# Mutational analysis of a minibinder against a Plectosphaerella DUF7907 protein

The target was a DUF7907 domain-containing protein from Plectosphaerella.

Target sequence: MYSAMNAFITASLLSGFAMAGTTTTTYPSYLNDKSAGFELIAVVTNPATDLSPSVNFMSLTAFHDGAGRAFAGLSSDASTVWYLNGTENQIKDNEADLLTDAGTPPFPSGLDFNTHPNGIADLRVDAGPGTPGVGLTQIRDLFFLSAPEAPGTYVACREAIPYYQGKTFITVKHVDVGVPHGCAEIRLLPQCAELQNLPSDALASHEFAMPVPCHPSVRAWETSV

Starting binder sequence: FESKNFLKDKAELKEFWEKAGGDPNSPAMQELADAVDAGKSAEEVLALLKKHLEELARKRYGQ

Structure prediction before any mutation:
């Protein structure tokens, strides 16, 4: 009656339900899923330094500013789908590359940290793999983007961009010193998104895009109790 | 790199390759340069570049 087959079937069913439980009705909306593709959603960590209007829940977006060149900024209208190239251990250990695909044909554009002597890094999204040393930091159920040079924080700043005839954008930087005046301190949380298939002429590749923990909805997670 | 025009310019192609982590003195870069000098189409050079980028990725992230 209680053969090894019955024990294996019971254990498999329990393990299967536990492993698949992220989609059941018993899990709150703030539970994380896994995805190879994700948006990066800005969450203000100090409301006193927030910008007006708020940068809360804006999406990290690559803004074109030259041939194979972009800067990292925030948008409420557009979004960029990112992926992390690396193994699970590389992502945990902040040894991965953060990329998106751009152009025609699609080419890989990595998040690149151009650190100045004052400890402020301008963030580029130029063609290539970007700066290695990115990953995801976990604090309980919270996942957020790390940076190559820890400690430090991401900040969102207003900046006039010459390529756009001086139009003001919300740019994203990484700082290892105090938050610059007029900038909002933020975290970048991965929100699950579909990593689209590439056309046959793409220079980009998703072969090493690792499925990572991501939030189904960052806004829902941040606003629930 | 907004268009395929960079695939016909050895200097821009070399710049792209180096940004991708490629060795500018490697046989891969020489093969790319030779393809441009031979008048290969942008599509042919792109296919070759893609092959070498995939090999770089396997070395960087493989296993």
């Amino acid at each position: 009656m209680y053969s090894a087959m019955n024990a294996f079937i019971t254990a498999s069913l329990l393990s299967g339900f536990a492993m698949a439980g992220t989609t059941t009705t018993t899990y709150p909306s703030y539970l994380n899923d896994k995805s190879a593709g994700f948006e990066l959603i800005a969450v203000v960590t100090n409301p006193a330094t927030d910008l007006s209007p708020s940068v809360n829940f804006m999406s990290l977006t690559a803004f074109h500013d030259g041939a194979g060149r972009a800067f990292a900024g925030l948008s409420s209208d557009a979004s960029t789908v990112w992926y992390l190239n690396g193994t699970e251990n590389q992502i945990k250990d902040n040894e991965a590359d953060l990329l998106t695909d751009a152009g025609t044909p699609p080419f890989p554009s990595g998040l690149d940290f151009n650190t100045h002597p004052n400890g402020i890094a301008d963030l580029r999204v130029d063609a290539g793999p970007g700066t290695p040393g990115v990953g995801l930091t976990q604090i309980r159920d919270l996942f957020f983007l790390s940076a190559p040079e820890a400690p430090g924080t991401y900040v969102a700043c207003r900046e006039a961009i010459p390529y756009y005839q001086g139009k003001t954008f919300i740019t994203v930087k990484h700082v290892d010193v105090g938050v610059p005046h007029g900038c909002a301190e933020i975290r970048l949380l991965p929100q699950c998104a579909e990593l689209q298939n590439l056309p046959s002429d793409a220079l980009a590749s998703h072969e090493f895009a690792m499925p990572v923990p991501c939030h189904p909805s960052v806004r829902a997670w941040e606003t629930s109790v | 790199f907004e268009s395929k025009n960079f695939l016909k310019d050895k200097a821009e192609l070399k710049e792209f390759w180096e940004k991708a982590g490629g060795d500018p003195n490697s046989p891969a870069m020489q093969e790319l340069a030779d393809a441009v000098d031979a008048g290969k189409s942008a599509e042919e050079v792109l296919a070759l570049l893609k092959k070498h980028l995939e090999e770089l990725a396997r070395k960087r992230y493989g296993q």

All structures and binding outcomes described here were predicted by computation, and none was measured.

## Round 1: K50Y/L53Y

The sequence containing K50Y/L53Y was predicted to bind more loosely than the starting design, which remained the template for further mutation. In helix 4 of the binder, Lys50 had hydrogen-bonded to the backbone of target Ser200 and Ala202, while Leu53 lay against target Leu203. The variant could not be placed reliably. Two bulky rings may have crowded this surface, although their effects could not be separated.

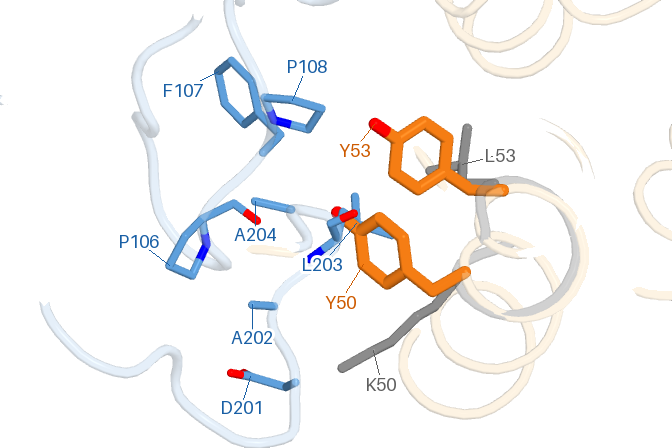
K50Y/L53Y laid onto the earlier pose near target Asp201, Ala202 and Leu203, with old side chains gray, new ones orange and target residues blue. Dashes in these pictures mark polar contacts in a single prediction; the text counts only contacts that most of the models share.

## Round 2: E2M/Q63N

According to the structural model, E2M/Q63N left binding essentially unaffected. Near the binder's N terminus, Glu2 had hydrogen-bonded to target His64, whereas Met2 leaned on target Phe107. At the C terminus, Gln63 had grazed target Thr87, and Asn63 found no lasting partner. Neither original contact seemed essential, and the template was retained.

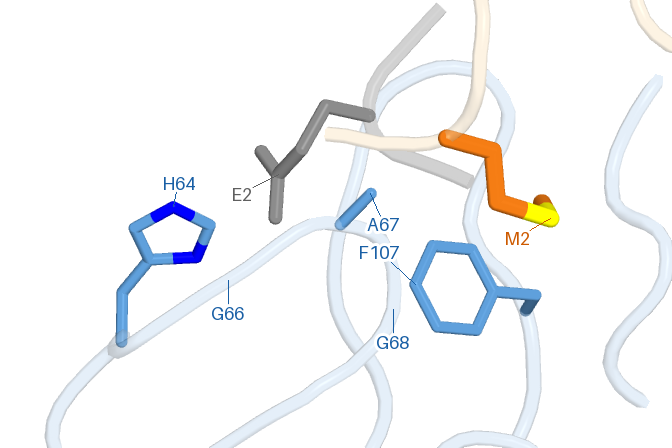
E2M beside target His64 and Phe107.

## Round 3: F1K/Y61T

With F1K/Y61T, the binder appeared in the model to bind far less tightly, and the pair was discarded. Binder Phe1 had rested on target Gly68, Phe107 and Ala127. Binder Tyr61, late in helix 4, had covered target Asn85, Gly86 and Phe208 and hydrogen-bonded to Asp97. No dependable complex emerged for the variant. Threonine was plausibly too short to span this site, but the loss of the ring at position 1 could also have contributed.

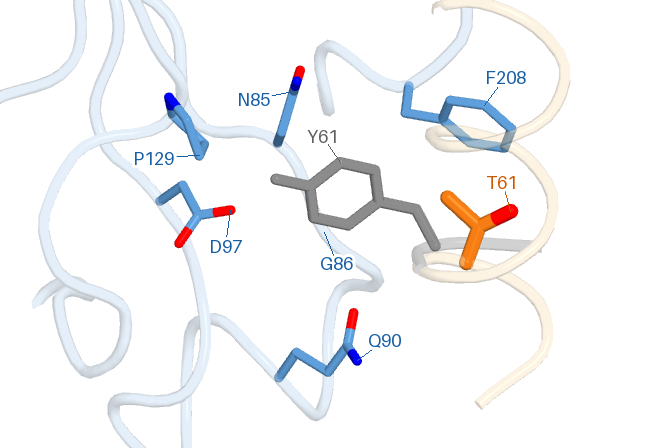
Y61T laid onto the earlier pose near target Asn85, Asp97 and Phe208.

## Round 4: E2T/R58Q

Carrying E2T/R58Q, the binder was predicted to bind much like the template, which stayed in place. Thr2 lacked the hydrogen bond to target His64 and only brushed target Thr104. In helix 4, Arg58 had lain against target Phe208, whereas Gln58 made glancing contact with that ring and Glu207. Both positions appeared to tolerate a smaller polar residue.

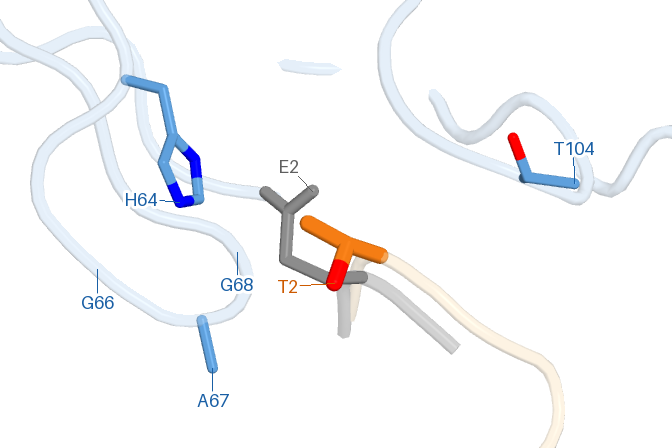
E2T with target His64 and Thr104.

## Round 5: F1D/K4E

F1D/K4E was binding-neutral in the prediction and was not adopted. Lys4, in binder helix 1, had contacted target Pro105 and formed a salt bridge with Asp201. Neither new acidic residue held on to the target, so these contacts disappeared, along with those of Phe1 and the bond from binder Glu2 to target His64. The N terminus therefore seemed to contribute little, which made Tyr61 the likelier source of the loss in round 3.

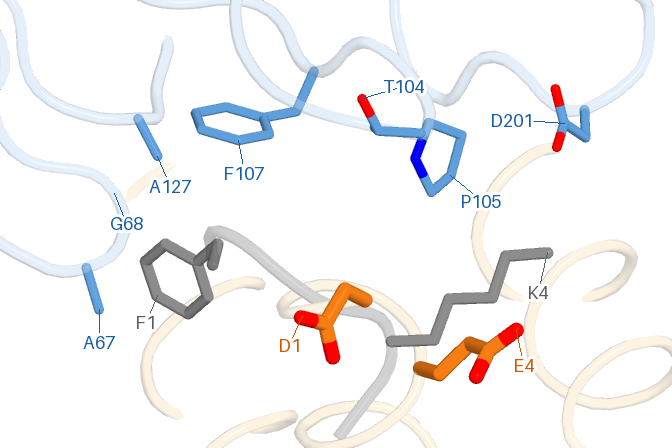
F1D/K4E near target Pro105, Phe107 and Asp201.

## Round 6: R60A/Y61F

The sequence containing R60A/Y61F was predicted to bind much more loosely and was set aside. Binder Arg60, in helix 4, had formed a salt bridge with target Asp97 and leaned on Pro129. Alanine removed that charge, while phenylalanine kept the ring at position 61 but lacked the hydroxyl that bonded to the same aspartate. The variant's position was uncertain, but leaving Asp97 without either polar partner offered a reasonable explanation.

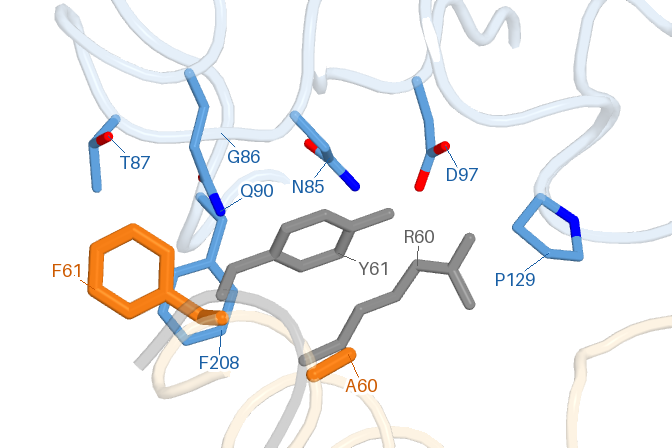
R60A/Y61F laid onto the earlier pose around target Asp97, Pro129 and Phe208.

## Round 7: K50I/R60V

According to the structural model, K50I/R60V decreased binding, so the template was unchanged. These branched hydrophobic side chains could reproduce neither the bonds from binder Lys50 to the target backbone nor the salt bridge from binder Arg60 to target Asp97. No trustworthy arrangement was found even with Tyr61 intact, suggesting that at least one of the two basic residues mattered.

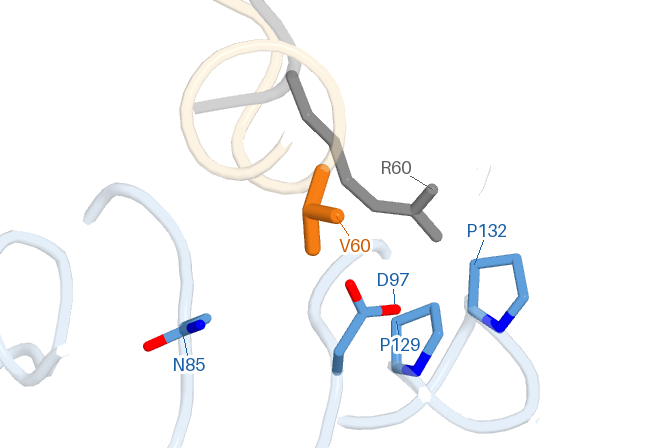
R60V laid onto the earlier pose near target Asp97 and Pro129.

## Round 8: K4L/A20M

With K4L/A20M, the binder appeared in the model to bind far more tightly, and this variant became the template. In helix 2, Ala20 had scarcely reached target Gly128 and Pro129, whereas Met20 settled against Pro108, Ala127 and Gly128. Leu4 kept the contact with target Pro105 but gave up the salt bridge to Asp201. Elsewhere, binder Phe6 met target Leu203, and binder Glu2 lost its bond to target His64. A long, flexible, nonpolar side chain at position 20 plausibly filled space that alanine had left open, although neither mutation was tested alone.

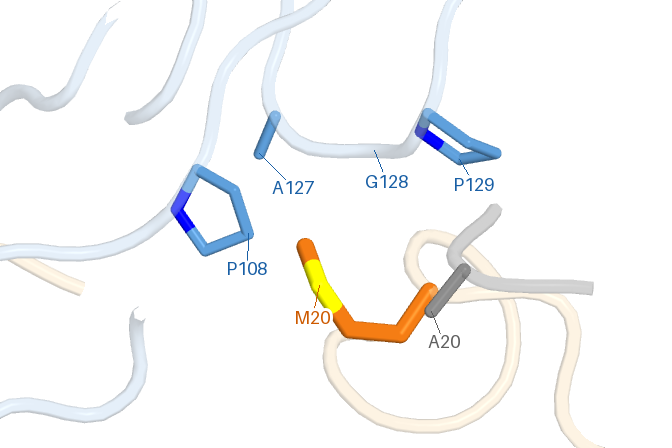
A20M with target Pro108, Ala127, Gly128 and Pro129.

## Round 9: F1I/R58V

Carrying F1I/R58V, the binder was predicted to bind worse than the new template and was not kept. Ile1 skimmed target His64 where Phe1 had met Phe107, and Val58 retained only a trace of the arginine's contact with target Phe208. Binder Phe6 left target Leu203, and binder Lys50 lost its bond to target Ser200. In exchange, binder Leu46 reached target Pro105, and binder Arg60 gained a backbone hydrogen bond with target Gln90. Since both mutated positions had tolerated other substitutions, the direct contacts explained the loss poorly. Valine's weak preference for helices may have played a part.

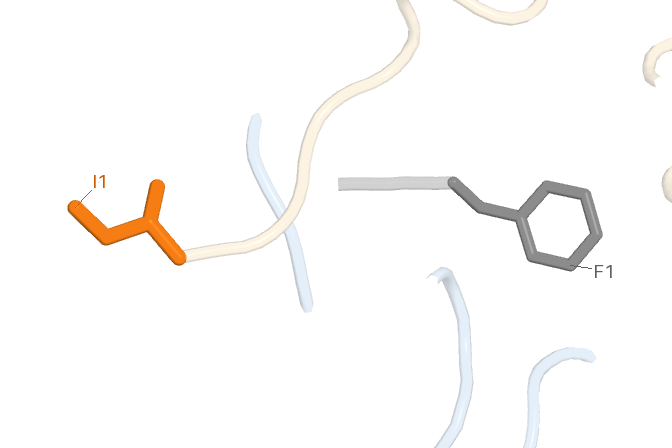
F1I with the old binder laid onto the new pose, where no target residue is close enough to be drawn.

## Round 10: F6I/F16V/R60A/Y61L

F6I/F16V/R60A/Y61L was a large predicted loss for binding and was rejected. Binder Phe6 had contacted target Leu203, and Phe16, in helix 2, had touched both Leu203 and Phe107. The mutations shrank these two hydrophobic side chains and also removed both polar partners of target Asp97. The model could not settle on a complex, and the damage could not be assigned to either patch.

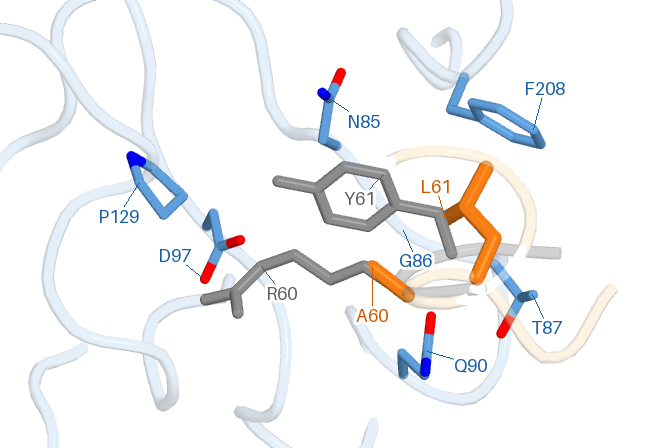
R60A/Y61L laid onto the earlier pose near target Asn85, Asp97 and Phe208.

## Round 11: R60A/Y61A

The sequence containing R60A/Y61A was predicted to bind far more loosely, leaving the template as it was. Two methyl groups replaced the binder side chains that had engaged target Asp97, Asn85, Pro129 and Phe208, and the binding geometry again became uncertain. Changing this pair alone was thus enough for a large computed loss, even with Leu4, Met20, Phe6 and Phe16 present in the binder.

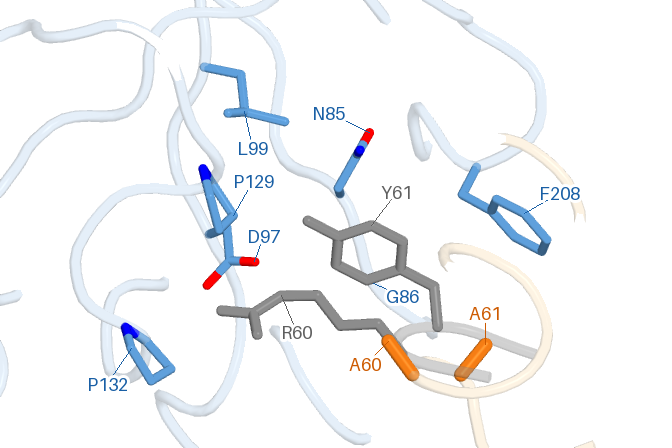
R60A/Y61A laid onto the earlier pose near target Asp97, Pro129 and Phe208.

## Round 12: A57W/Y61R

According to the structural model, A57W/Y61R increased binding, and both mutations entered the template. In helix 4, Ala57 had touched target Phe208, whereas the broad ring of Trp57 reached Pro108, Leu203, Ala204 and Ser205. Arg61 preserved the tyrosine's contact with target Phe208 and replaced its hydrogen bond to Asp97 with a salt bridge. It also hydrogen-bonded to target Gln90 and the backbone of Asn85.

Nearby, binder Arg58 paired with target Glu207, binder Arg60 gained a backbone hydrogen bond with target Gln90, and binder Gln63 met target Phe208. Position 61 evidently did not require a ring. Length and a hydrogen-bonding tip, shared by tyrosine and arginine, seemed more relevant, although the tryptophan may have supplied part or all of the gain.

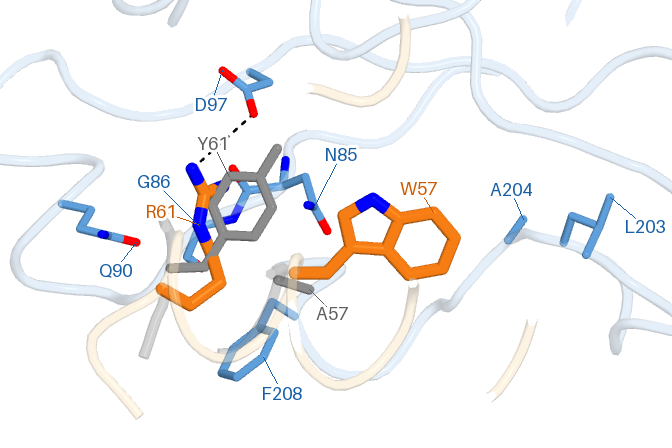
A57W/Y61R with target Asn85, Gln90, Asp97, Leu203 and Phe208.

## Round 13: F1M/E2A/S3D/M29F

With F1M/E2A/S3D/M29F, the binder appeared in the model to bind more tightly, and all four mutations were carried forward. Met1 and Ala2, like their predecessors, only skirted the target around Gly68, Thr104 and Phe107. Asp3 lost the serine's faint contact with target Thr104, and position 29, in helix 3, had no persistent target contact before or after. These contacts did not explain the gain. A small repositioning may have been involved, since binder Trp57 exchanged target Leu203 and Ala204 for Leu99 and Gly128, while binder Leu46 moved from target Asp201 to Pro105.

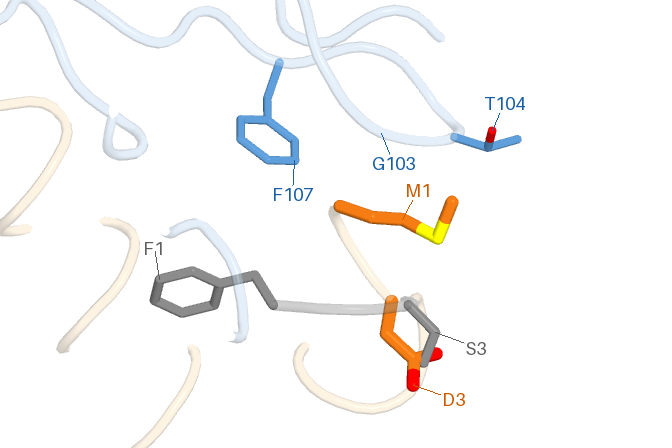
F1M/S3D near target Gly103, Thr104 and Phe107, with the old binder laid onto the new pose.

## Round 14: F16M/L46K

Carrying F16M/L46K, the binder was predicted to bind worse than the template, which was retained. Met16 did not maintain the phenylalanine's contacts with target Phe107 and Leu203. In helix 4, Lys46 formed a salt bridge with target Asp201 but gave up the leucine's contacts with Pro105 and Leu203. The new charge pair apparently could not repay the lost hydrophobic contact.

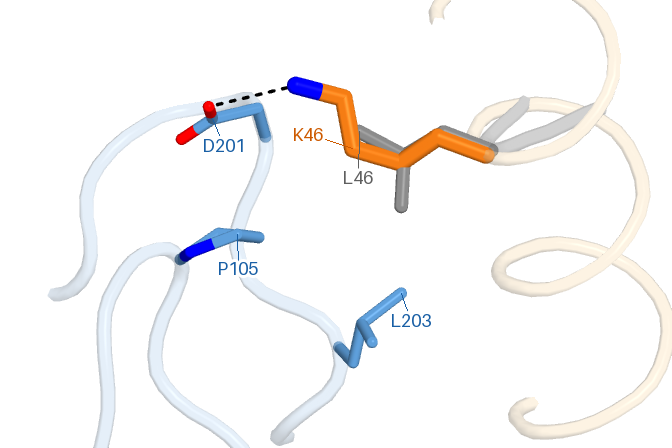
L46K with target Pro105, Asp201 and Leu203.

## Round 15: E12P/K19M

E12P/K19M was a large loss for predicted binding and was dropped. Both sites lay in binder helix 2. Met19 kept the lysine's contact with target Ala127 and removed a positive charge near target Arg69, which in principle should have helped. Position 12 had no stable target contact in either form, but proline lacks a backbone amide hydrogen and may have distorted the helix. Consistent with a shift, binder Met20 lost target Phe107, and binder Leu46 and Trp57 largely returned to their contacts from before round 13.

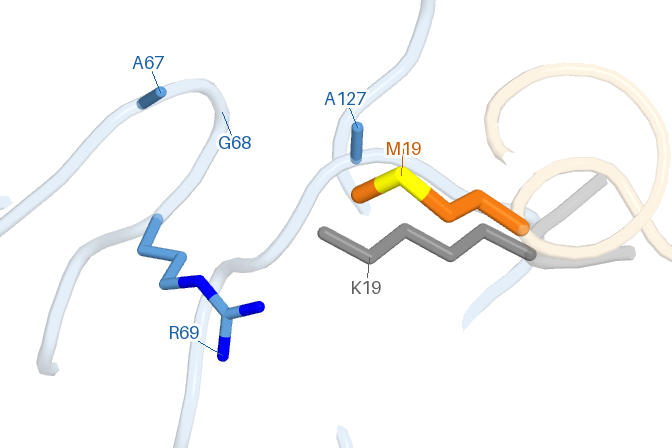
K19M near target Arg69 and Ala127.

## Round 16: D37K/L46I/K50R/R61A

The sequence containing D37K/L46I/K50R/R61A was predicted to bind much more loosely and was not adopted. Binder Ala61 still touched target Phe208 and had a backbone hydrogen bond with Gln90, but it lost the salt bridge to Asp97 and the bond to Asn85. Ile46 kept target Pro105 but not Leu203, Arg50 shifted its hydrogen bond from the backbone of target Ala202 to that of Asp201, and position 37, in helix 3, remained unengaged.

New salt bridges from binder Glu15 and Lys19 to target Arg69 and Asp126, respectively, did not compensate. Truncation at position 61 was the likeliest cause, in keeping with earlier rounds, but it was not isolated.

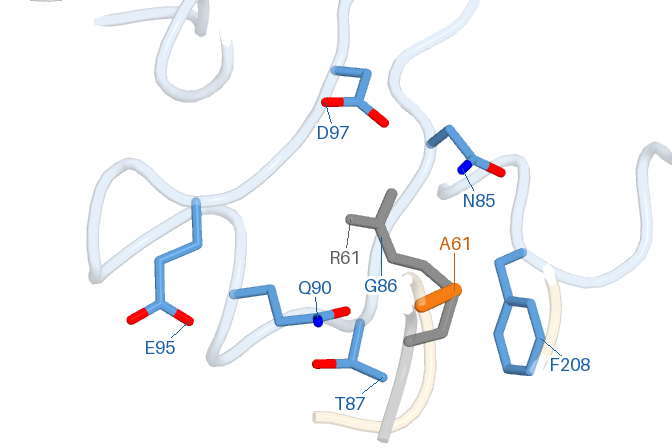
R61A near target Asn85, Gln90, Asp97 and Phe208.

## The final design and the target's preferences

The best design was the template from round 13, carrying F1M/E2A/S3D/K4L/A20M/M29F/A57W/Y61R. It had a confidently modelled interface and was predicted to bind far better than the starting design.

Final binder sequence: MADLNFLKDKAELKEFWEKMGGDPNSPAFQELADAVDAGKSAEEVLALLKKHLEELWRKRRGQ

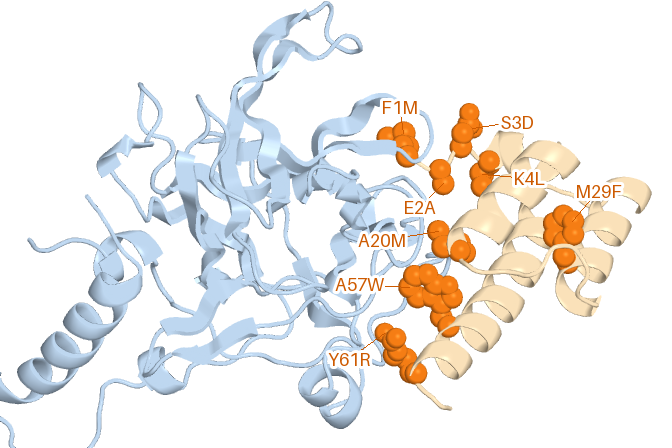
The whole final complex, with the target pale blue, the binder pale orange and side chains that differ from the start shown as orange spheres.

The predictions favored long, hydrogen-bonding side chains at binder positions 60 and 61, facing target Asp97, Asn85 and Gln90. Arginine suited both, and tyrosine also served at 61. They also favored broad hydrophobic coverage by binder Phe16, Met20, Leu46, Leu49, Leu53 and Trp57 across target Leu99, Pro105, Phe107, Pro108, Ala127 to Pro129 and Leu203. At the edges, binder Lys50 supplied a hydrogen bond to the target backbone and binder Arg58 a salt bridge to target Glu207, while the binder's first few residues accepted varied chemistry.

The predictions disfavored short or purely nonpolar residues at 60 and 61, tyrosines together at 50 and 53, trading hydrophobic contact for a peripheral salt bridge, and probably proline in helix 2. Because every round changed several residues, these preferences were better supported for groups of positions than for any single mutation.